# Shaping a nanobody against an anti-sigma factor antagonist

## The target and its site

The target is an anti-sigma factor antagonist from Bacteroidota, possibly one domain of the full protein. Proteins of this family help control transcription by binding anti-sigma factors.

Target sequence: MLVIDKNNPGYVVASFPQDKQRLNVVVSDEFKKQLYKLIDDGASVVIVDFTHVDFIDSSGFGAIVATFNHARNHQVTFKLCCIASSVMNLIKITKLDQVLQIYPSLDEAIQSIS

The site is mostly helical and draws on two stretches of the chain, Ser58 to Arg72 and Ser86 to Val99, with Lys95 in a loop. Phe61, Gly62, Val65, Ala66, Leu90, Ile93 and Leu96 give it a largely nonpolar character. Ser58, Ser59, Asn69, Asn89 and Thr94 add polar groups, and Arg72 and Lys95 add positive charge.

The binder is a nanobody, a single antibody domain that makes contact mainly through three variable loops. Its residues are numbered sequentially along the chain, not by an antibody scheme.

Starting binder sequence: QVQLVESGGGLVQAGGSLRLSCAASGINDSIIVLGWYRQAPGKERELVAGIFVENDVTYYADSVKGRFTISRDNAKNTVYLQMNSLKPEDTAVYYCAAIDGGDEIYAYWGQGTQVTVSS

Predicted structure:
Amino acid sequence: MLVIDKNNPGYVVASFPQDKQRLNVVVSDEFKKQLYKLIDDGASVVIVDFTHVDFIDSSGFGAIVATFNHARNHQVTFKLCCIASSVMNLIKITKLDQVLQIYPSLDEAIQSIS
Amino acid sequence: QVQLVESGGGLVQAGGSLRLSCAASGINDSIIVLGWYRQAPGKERELVAGIFVENDVTYYADSVKGRFTISRDNAKNTVYLQMNSLKPEDTAVYYCAAIDGGDEIYAYWGQGTQVTVSS
Repeated sequence: MLVIDKNNPGYVVASFPQDKQRLNVVVSDEFKKQLYKLIDDGASVVIVDFTHVDFIDSSGFGAIVATFNHARNHQVTFKLCCIASSVMNLIKITKLDQVLQIYPSLDEAIQSIS
Repeated sequence: QVQLVESGGGLVQAGGSLRLSCAASGINDSIIVLGWYRQAPGKERELVAGIFVENDVTYYADSVKGRFTISRDNAKNTVYLQMNSLKPEDTAVYYCAAIDGGDEIYAYWGQGTQVTVSS
């Protein structure tokens, strides 16, 4: 479900190829599996680009946080970018924005690495 | 209707432990996170820990990670915060919250329980 771009020294970008993508219970296990593999295989930095995602439910948020925890346990930096404003409301009320590294754009996420 | 009642706060010396409990009632299918937040005098309310009700995935503020543990009982009616290696900067009123992720996003709050950590 994710397109993985490994052609960058020092970071990997995962993105959603489908417009109006929903991150829900149907896809959350595959989302985790793909990102866990990147982490387990020794990525230093994983950036997930949410440009095409317009909806995330509790299963999707749980998968994002589980992946964050997994990355942290493996000393892998996990960054998110391009999260829609409609999705950001839940992130703010839960205070997940104090835990997750979230950037307005892919360029800003990349610039934050150093 | 969601109601949350915290207990277990008190006075403890630095390095000590406390366990907070949150008795929850009225939890419905639109509640997605149960969590602990805290507010020290003159400061904004801040995250301590959260747990996703669907899959029990947890998250923690950096300042408490490794020292505090959020959990739920088997009946899912009580949320706990085990606080170990307490520091004076952990002194605050601790609030339990239930986050509604339904059509309208909002939080239900308990009344709070005071935790005071003396040096």

In the starting model, the binder's Phe52, Val57 and Tyr59 lay against the target's helices from the second loop. Ile32 and Val33 contributed from the first loop, and Ile99, Ile105 and Ala107 from the third. Each candidate below was compared with the baseline, the best design so far, and replaced it only if it ranked higher. Nothing here has been tested at the bench: the structures and the effects on binding are all model-based predictions.

## The second loop at position 52

The first candidate carried the substitution phenylalanine 52 to glutamine. In the baseline, the binder's Phe52 packed against the target's Phe61, Gly62 and Val65. The change was expected to reduce affinity greatly, and the baseline stayed. Gln52 kept only slight contact with Phe61 and Gly62, and the binder's Tyr59 lost its hydrogen bond to the backbone of the target's Thr94. A polar side chain probably suits this nonpolar patch poorly.

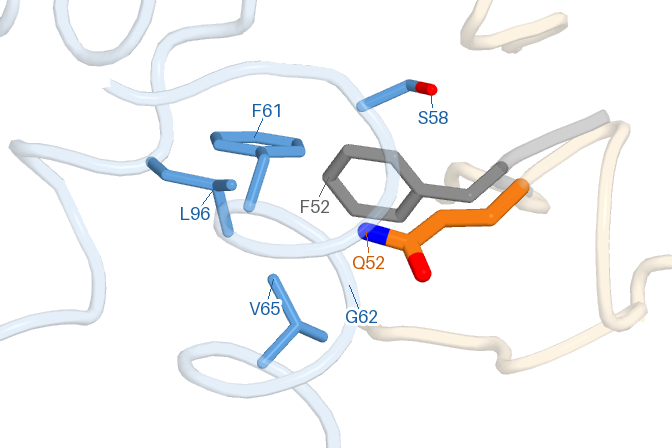
Phenylalanine 52 to glutamine, with the old side chain in gray, the new one in orange and the target's Ser58, Phe61, Gly62, Val65 and Leu96 in blue. The close-ups each come from a single predicted structure, whose polar contacts are dashed; some don't hold up in repeat predictions, and the text doesn't count them.

The next candidate tested phenylalanine 52 to tyrosine, which kept the aromatic ring and added a hydroxyl group. The starting contacts were again those with the target's Phe61, Gly62 and Val65. This candidate ranked far lower, so the baseline was unchanged. The model could not place Tyr52 reliably, so no contact explains the drop, though the added polarity may be unwelcome here.

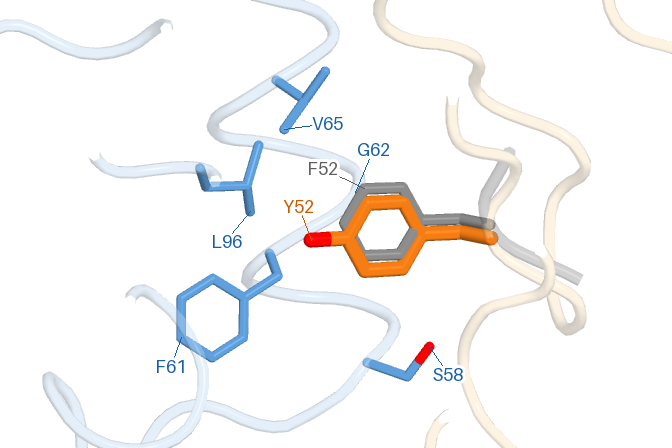
Phenylalanine 52 to tyrosine, beside the target's Ser58, Phe61, Gly62, Val65 and Leu96.

A third candidate combined three substitutions: isoleucine 32 to proline, phenylalanine 52 to serine and tyrosine 59 to aspartate. The binder's Ile32 had packed on the target's Ser58 and Leu90. Tyr59 had packed on Val65 and Leu96 and hydrogen-bonded to the backbone of Thr94. Together the changes were expected to cut affinity sharply, and they were dropped. None of the three new residues had a reliable placement. The set removed three sizeable nonpolar or aromatic side chains, which may be why it fell, but the share of each cannot be separated.

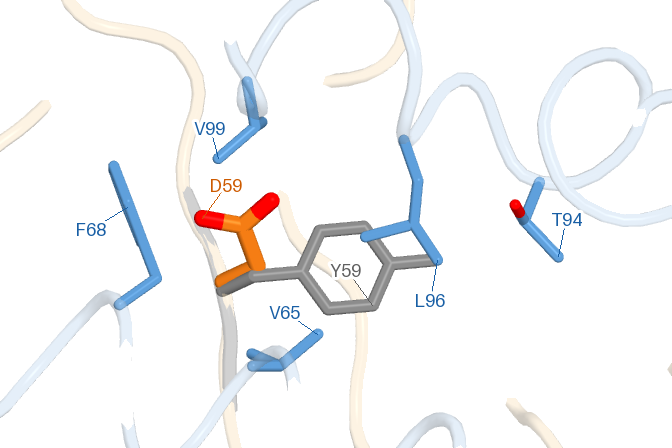
Tyrosine 59 to aspartate, laid onto the earlier design's pose, with the target's Val65, Phe68, Thr94, Leu96 and Val99.

## The third loop beside Ile93 and Thr94

Isoleucine 99 to valine came next. The binder's Ile99 packed on the target's Ile93 and Thr94. Predicted affinity was about the same, and the baseline was kept. Val99 still packed on Thr94 but no longer on Ile93. Since valine is also nonpolar and only slightly smaller, the site probably registers little difference.

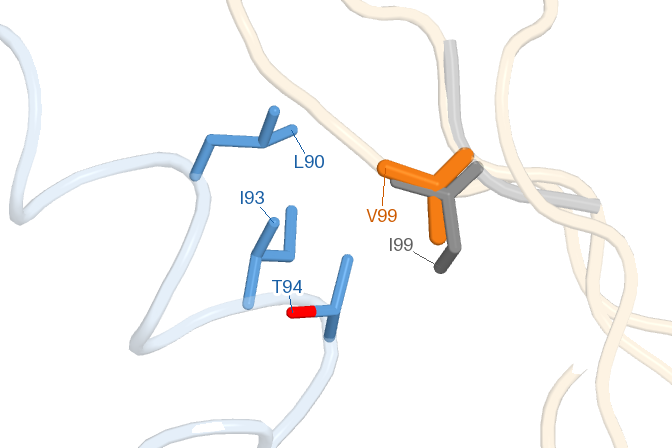
Isoleucine 99 to valine, near the target's Leu90, Ile93 and Thr94.

Another candidate carried alanine 107 to tryptophan. The small Ala107 of the binder had packed on the target's Ile93. The substitution ranked far lower and was not carried forward. Trp107 still packed on Ile93, but the binder's Ile105 lost its contact with the target's Leu90. The much larger side chain may have crowded its neighbors.

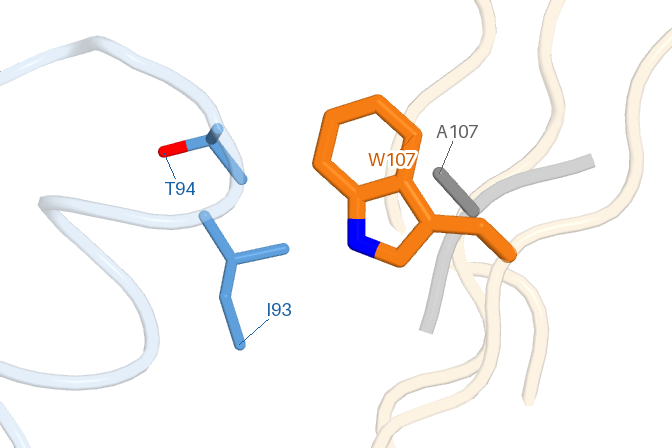
Alanine 107 to tryptophan, with the target's Ile93 and Thr94.

Tryptophan was also tried one contact away, as isoleucine 99 to tryptophan, replacing the side chain that touched the target's Ile93 and Thr94. A large loss of affinity was predicted, and the baseline stood. Trp99 had no dependable position in the model. Given that valine was tolerated here, excess size is a plausible cause.

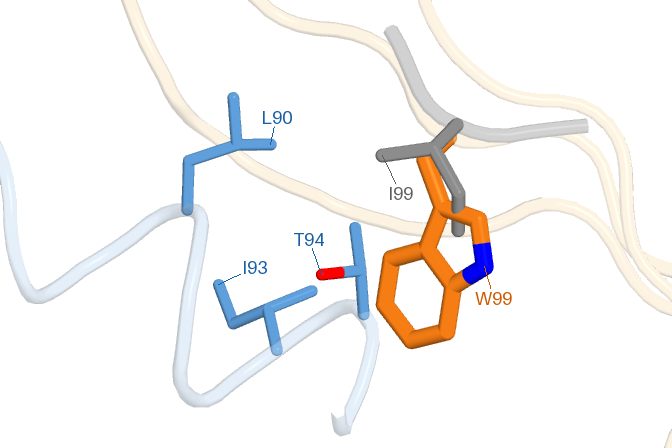
Isoleucine 99 to tryptophan, near the target's Leu90, Ile93 and Thr94.

## The second loop at positions 58 and 54

Threonine 58 to isoleucine altered a residue whose recorded contact was a hydrogen bond from its own backbone to the target's Asn69. The candidate ranked level with the baseline, which was retained. Ile58 kept that backbone bond. Elsewhere, the binder's Phe52 gained packing on the target's Leu96, while Tyr59 lost its hydrogen bond to the backbone of Thr94. Because the contact at position 58 does not depend on the side chain, the exchange probably mattered little.

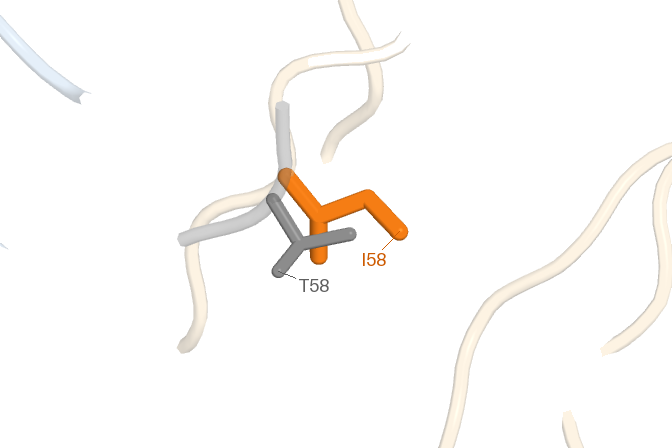
Threonine 58 to isoleucine, a position with no target residue close enough to be drawn.

The substitution glutamate 54 to leucine followed. The binder's Glu54 had hydrogen-bonded to the target's Ser58 and Ser59. Affinity was expected to stay about level, and the baseline did not change. Leu54 made only slight contact with the two serines. The lost hydrogen bonds appear to have carried little net weight in that design.

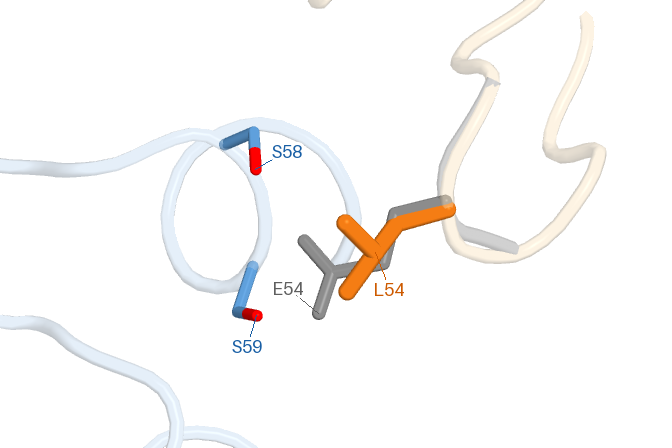
Glutamate 54 to leucine, facing the target's Ser58 and Ser59.

## The third loop near Leu90

At position 105, the change was isoleucine to glutamine. The binder's Ile105 had packed on the target's Leu90 and Ile93. This candidate was expected to enhance affinity, and it became the new baseline. Gln105 kept its packing on Leu90 but gave up Ile93, and the binder's Ala107 also lost Ile93. In return, Glu54 packed on the target's Ser59 and hydrogen-bonded to its backbone. The contacts moved both ways, so the reason is uncertain; the polar side chain may simply suit a spot close to the target's Asn89.

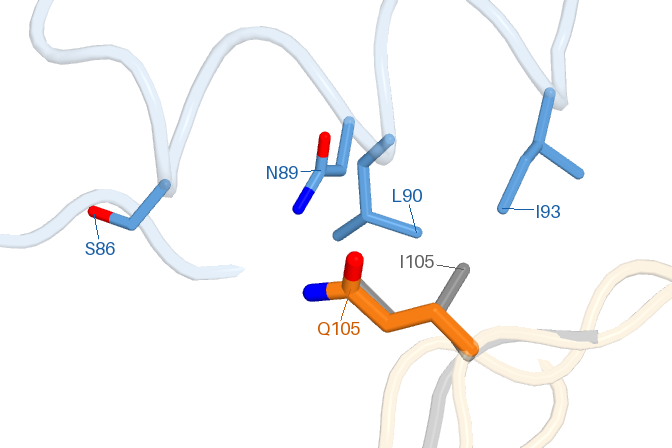
Isoleucine 105 to glutamine, with the target's Ser86, Asn89, Leu90 and Ile93.

On this new baseline, aspartate 100 was changed to leucine. The binder's Asp100 had only a slight contact with the target's Leu90. The two designs ranked about equally, so the baseline remained. Leu100 touched Leu90 just as lightly, which suggests that this side chain has little part in the interface.

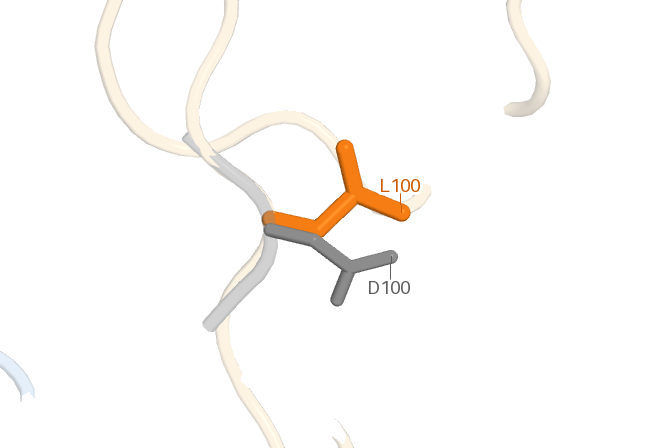
Aspartate 100 to leucine, a position with no target residue close enough to be drawn.

## Valine 57 and the helix at Val65 and Ala66

The next substitution was valine 57 to arginine. The binder's Val57 packed on the target's Val65 and Ala66. The change was expected to reduce affinity severely, and it was discarded. Arg57 packed on the target's Gly62 and Ala66 but came close to Lys32, which carries the same positive charge. The binder's Phe52 also lost Gly62, and its Tyr59 lost Val65. Like-charge repulsion is a likely contributor.

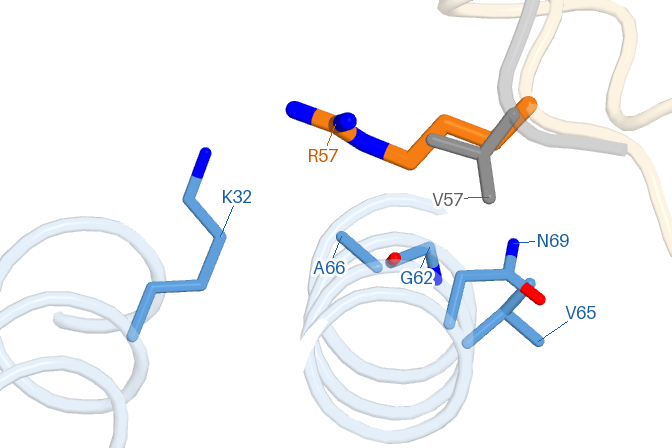
Valine 57 to arginine, with the target's Lys32, Gly62, Val65, Ala66 and Asn69.

## Glycine 101 in the third loop

Glycine 101 to leucine placed a nonpolar side chain where there had been none. The binder's Gly101 had touched the target's Leu90 only lightly. The candidate ranked lower, and the baseline held. Leu101 packed on the target's Asp57 and Leu90, while the binder's Gln105 lost its own packing on Leu90. The added bulk may have displaced a contact that was already useful.

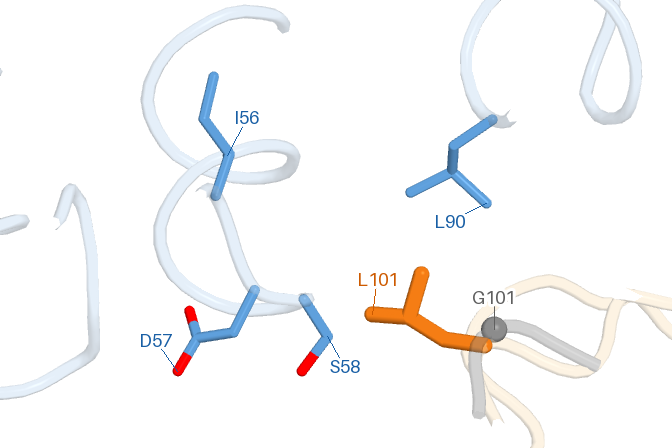
Glycine 101 to leucine, near the target's Ile56, Asp57, Ser58 and Leu90.

## One position in each loop

One candidate joined valine 33 to threonine, threonine 58 to asparagine and tyrosine 106 to leucine. The binder's Val33 had packed on the target's Thr94, Thr58 had used its backbone to bond Asn69, and Tyr106 had lightly touched Ile93. No real change in affinity was predicted, and the baseline was kept. Thr33 touched Thr94 only lightly, Asn58 kept the backbone bond, and Leu106 still brushed Ile93. The binder's Tyr37 gained packing on Thr94 and Phe52 on Leu96, while Glu54 lost packing on Ser59 and Tyr59 lost its bond to the backbone of Thr94. Gains and losses may have offset each other, so the set shows only that the three changes were tolerated together.

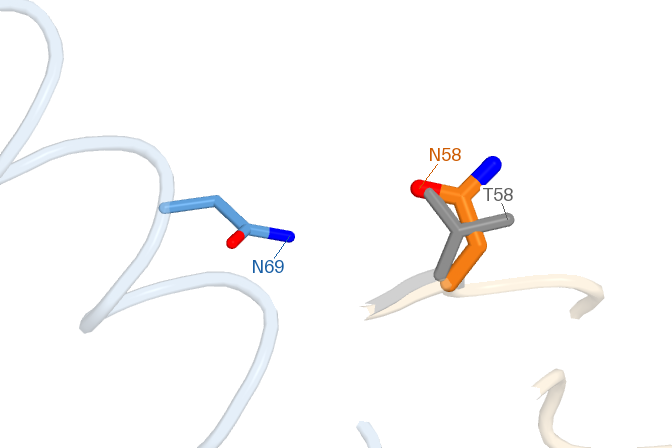
Threonine 58 to asparagine, beside the target's Asn69.

## The first and second loops together

Another set comprised serine 30 to aspartate, isoleucine 32 to leucine and phenylalanine 52 to isoleucine. The binder's Ser30 had no steady target contact. Ile32 packed on the target's Ser58 and Leu90, and Phe52 on Phe61, Gly62 and Val65. The combination ranked higher and became the baseline. Leu32 kept its old contacts and added Phe61, while Ile52 kept Gly62 and Val65. The binder's Asn55 now packed on Gly62 and hydrogen-bonded to its backbone. Glu54 gained packing on Ser58 but lost its bond to the backbone of Ser59. Both loop contacts stayed nonpolar, which fits the patch, but no single substitution can be given the credit. Asp30 still had no steady contact.

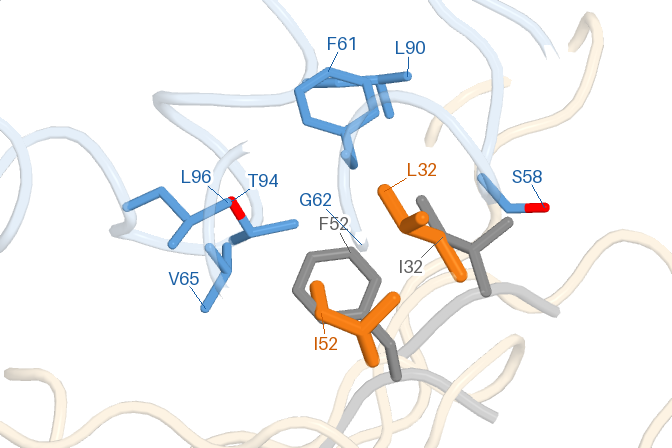
Phenylalanine 52 to isoleucine and isoleucine 32 to leucine, with the target's Ser58, Phe61, Gly62, Val65, Leu90, Thr94 and Leu96.

## Positions 99 and 32 revisited

Isoleucine 99 to serine again altered the binder residue packed on the target's Ile93 and Thr94. It was expected to reduce affinity, and the baseline stayed. Ser99 kept Ile93 but lost Thr94. The binder's Glu54 also lost its hydrogen bond to Ser59, and Tyr59 its packing on Val99. A small polar side chain probably fills this nonpolar contact less well than isoleucine or valine.

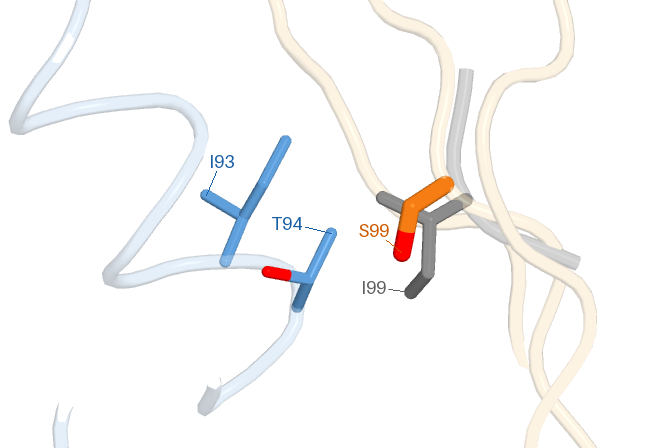
Isoleucine 99 to serine, with the target's Ile93 and Thr94.

Leucine 32 to glutamine changed a binder residue that packed on the target's Ser58, Phe61 and Leu90. The candidate ranked lower and was set aside. Gln32 packed only on Ser58. The binder's Gln105 gained a hydrogen bond to the backbone of Leu90, but Tyr59 lost the one to the backbone of Thr94. Losing nonpolar contact with Phe61 and Leu90 is a reasonable explanation.

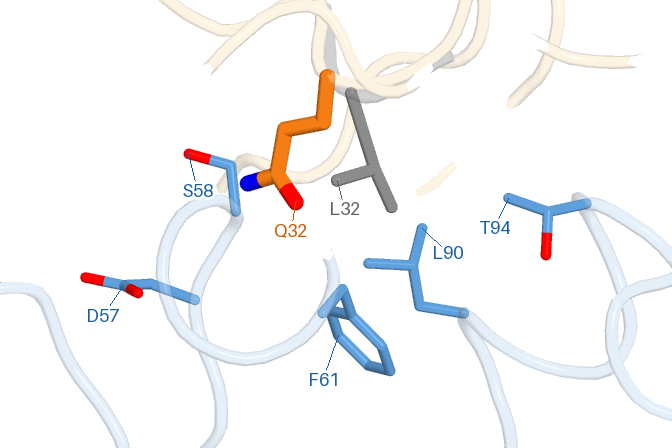
Leucine 32 to glutamine, near the target's Asp57, Ser58, Phe61, Leu90 and Thr94.

The same leucine, with the same three contacts, was then changed to lysine. Reduced affinity was predicted once more, and the baseline was unchanged. Lys32 only grazed Ser58. The binder's Ile52 gained Phe61 and Gln105 bonded to the backbone of Leu90, but Asn55 lost its bond to the backbone of Gly62, and Tyr59 lost both Val99 and its bond to the backbone of Thr94. A charged group is probably a poor partner for Phe61 and Leu90.

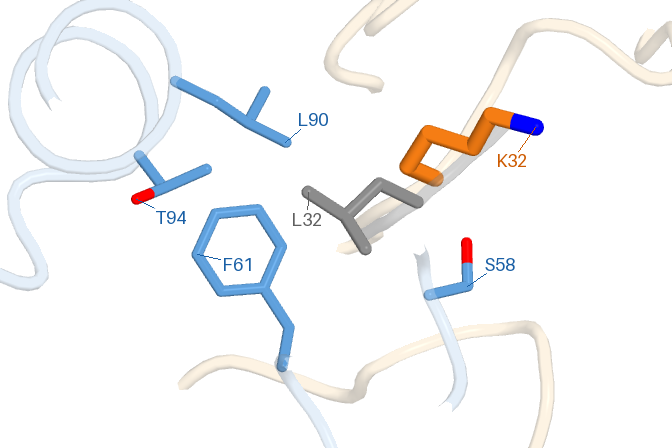
Leucine 32 to lysine, with the target's Ser58, Phe61, Leu90 and Thr94.

## The third loop at position 106

Tyrosine 106 to lysine altered a binder residue that had no steady contact with the target in the current baseline. The candidate was expected to enhance affinity and replaced the baseline. Lys106 made only a slight contact with the target's Ile93, so the contacts do not account for the gain.

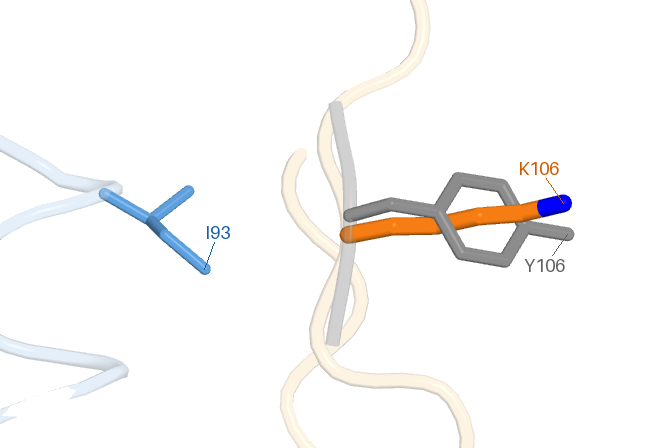
Tyrosine 106 to lysine, beside the target's Ile93.

## The resulting binder

This was the best design overall, and it ranked far higher than the start. It carries Asp30, Leu32, Ile52, Gln105 and Lys106. In its confidently modeled interface, the binder's Gln105 packs on the target's Leu90 and hydrogen-bonds to Asn89.

Final binder sequence: QVQLVESGGGLVQAGGSLRLSCAASGINDDILVLGWYRQAPGKERELVAGIIVENDVTYYADSVKGRFTISRDNAKNTVYLQMNSLKPEDTAVYYCAAIDGGDEQKAYWGQGTQVTVSS

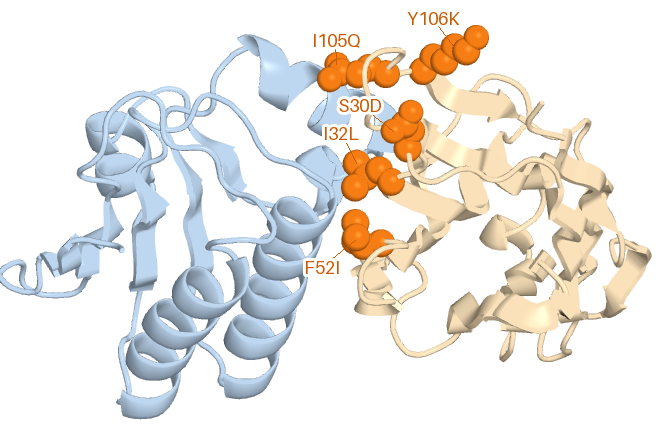
The whole final complex, with the target in pale blue, the binder in pale orange and the side chains that differ from the start as orange spheres.

## What this target wants from a binder

The predictions favor nonpolar side chains at binder positions 32, 52, 57 and 99, facing the target's patch from Phe61 to Ala66 and the stretch from Leu90 to Thr94. At 32, leucine outranked glutamine and lysine. At 52, phenylalanine far outranked glutamine and tyrosine, and isoleucine was accepted within a higher-ranking set. At 57, valine is preferred to arginine, whose charge approached the target's Lys32. At 99, isoleucine and valine ranked alike, serine lower and tryptophan much lower, which points to a medium-sized nonpolar group.

Size also needs restraint at 101 and 107, where leucine and tryptophan, respectively, ranked below the small residues they replaced. Not every position wants a nonpolar group: glutamine was favored over isoleucine at 105, near the target's Asn89. Lysine was favored at 106 for reasons the contacts leave open.

Positions 54, 58 and 100 tolerated single changes with little predicted effect, though 54 and 58 were tested singly only in the starting design. Tyr59 makes several contacts in the final model, but its only substitution came within a set, so its own importance remains unproven. The same caution applies to Asp30. Overall, the predictions favor keeping the nonpolar core, avoiding charge within it, and placing polar groups where the target offers polar partners.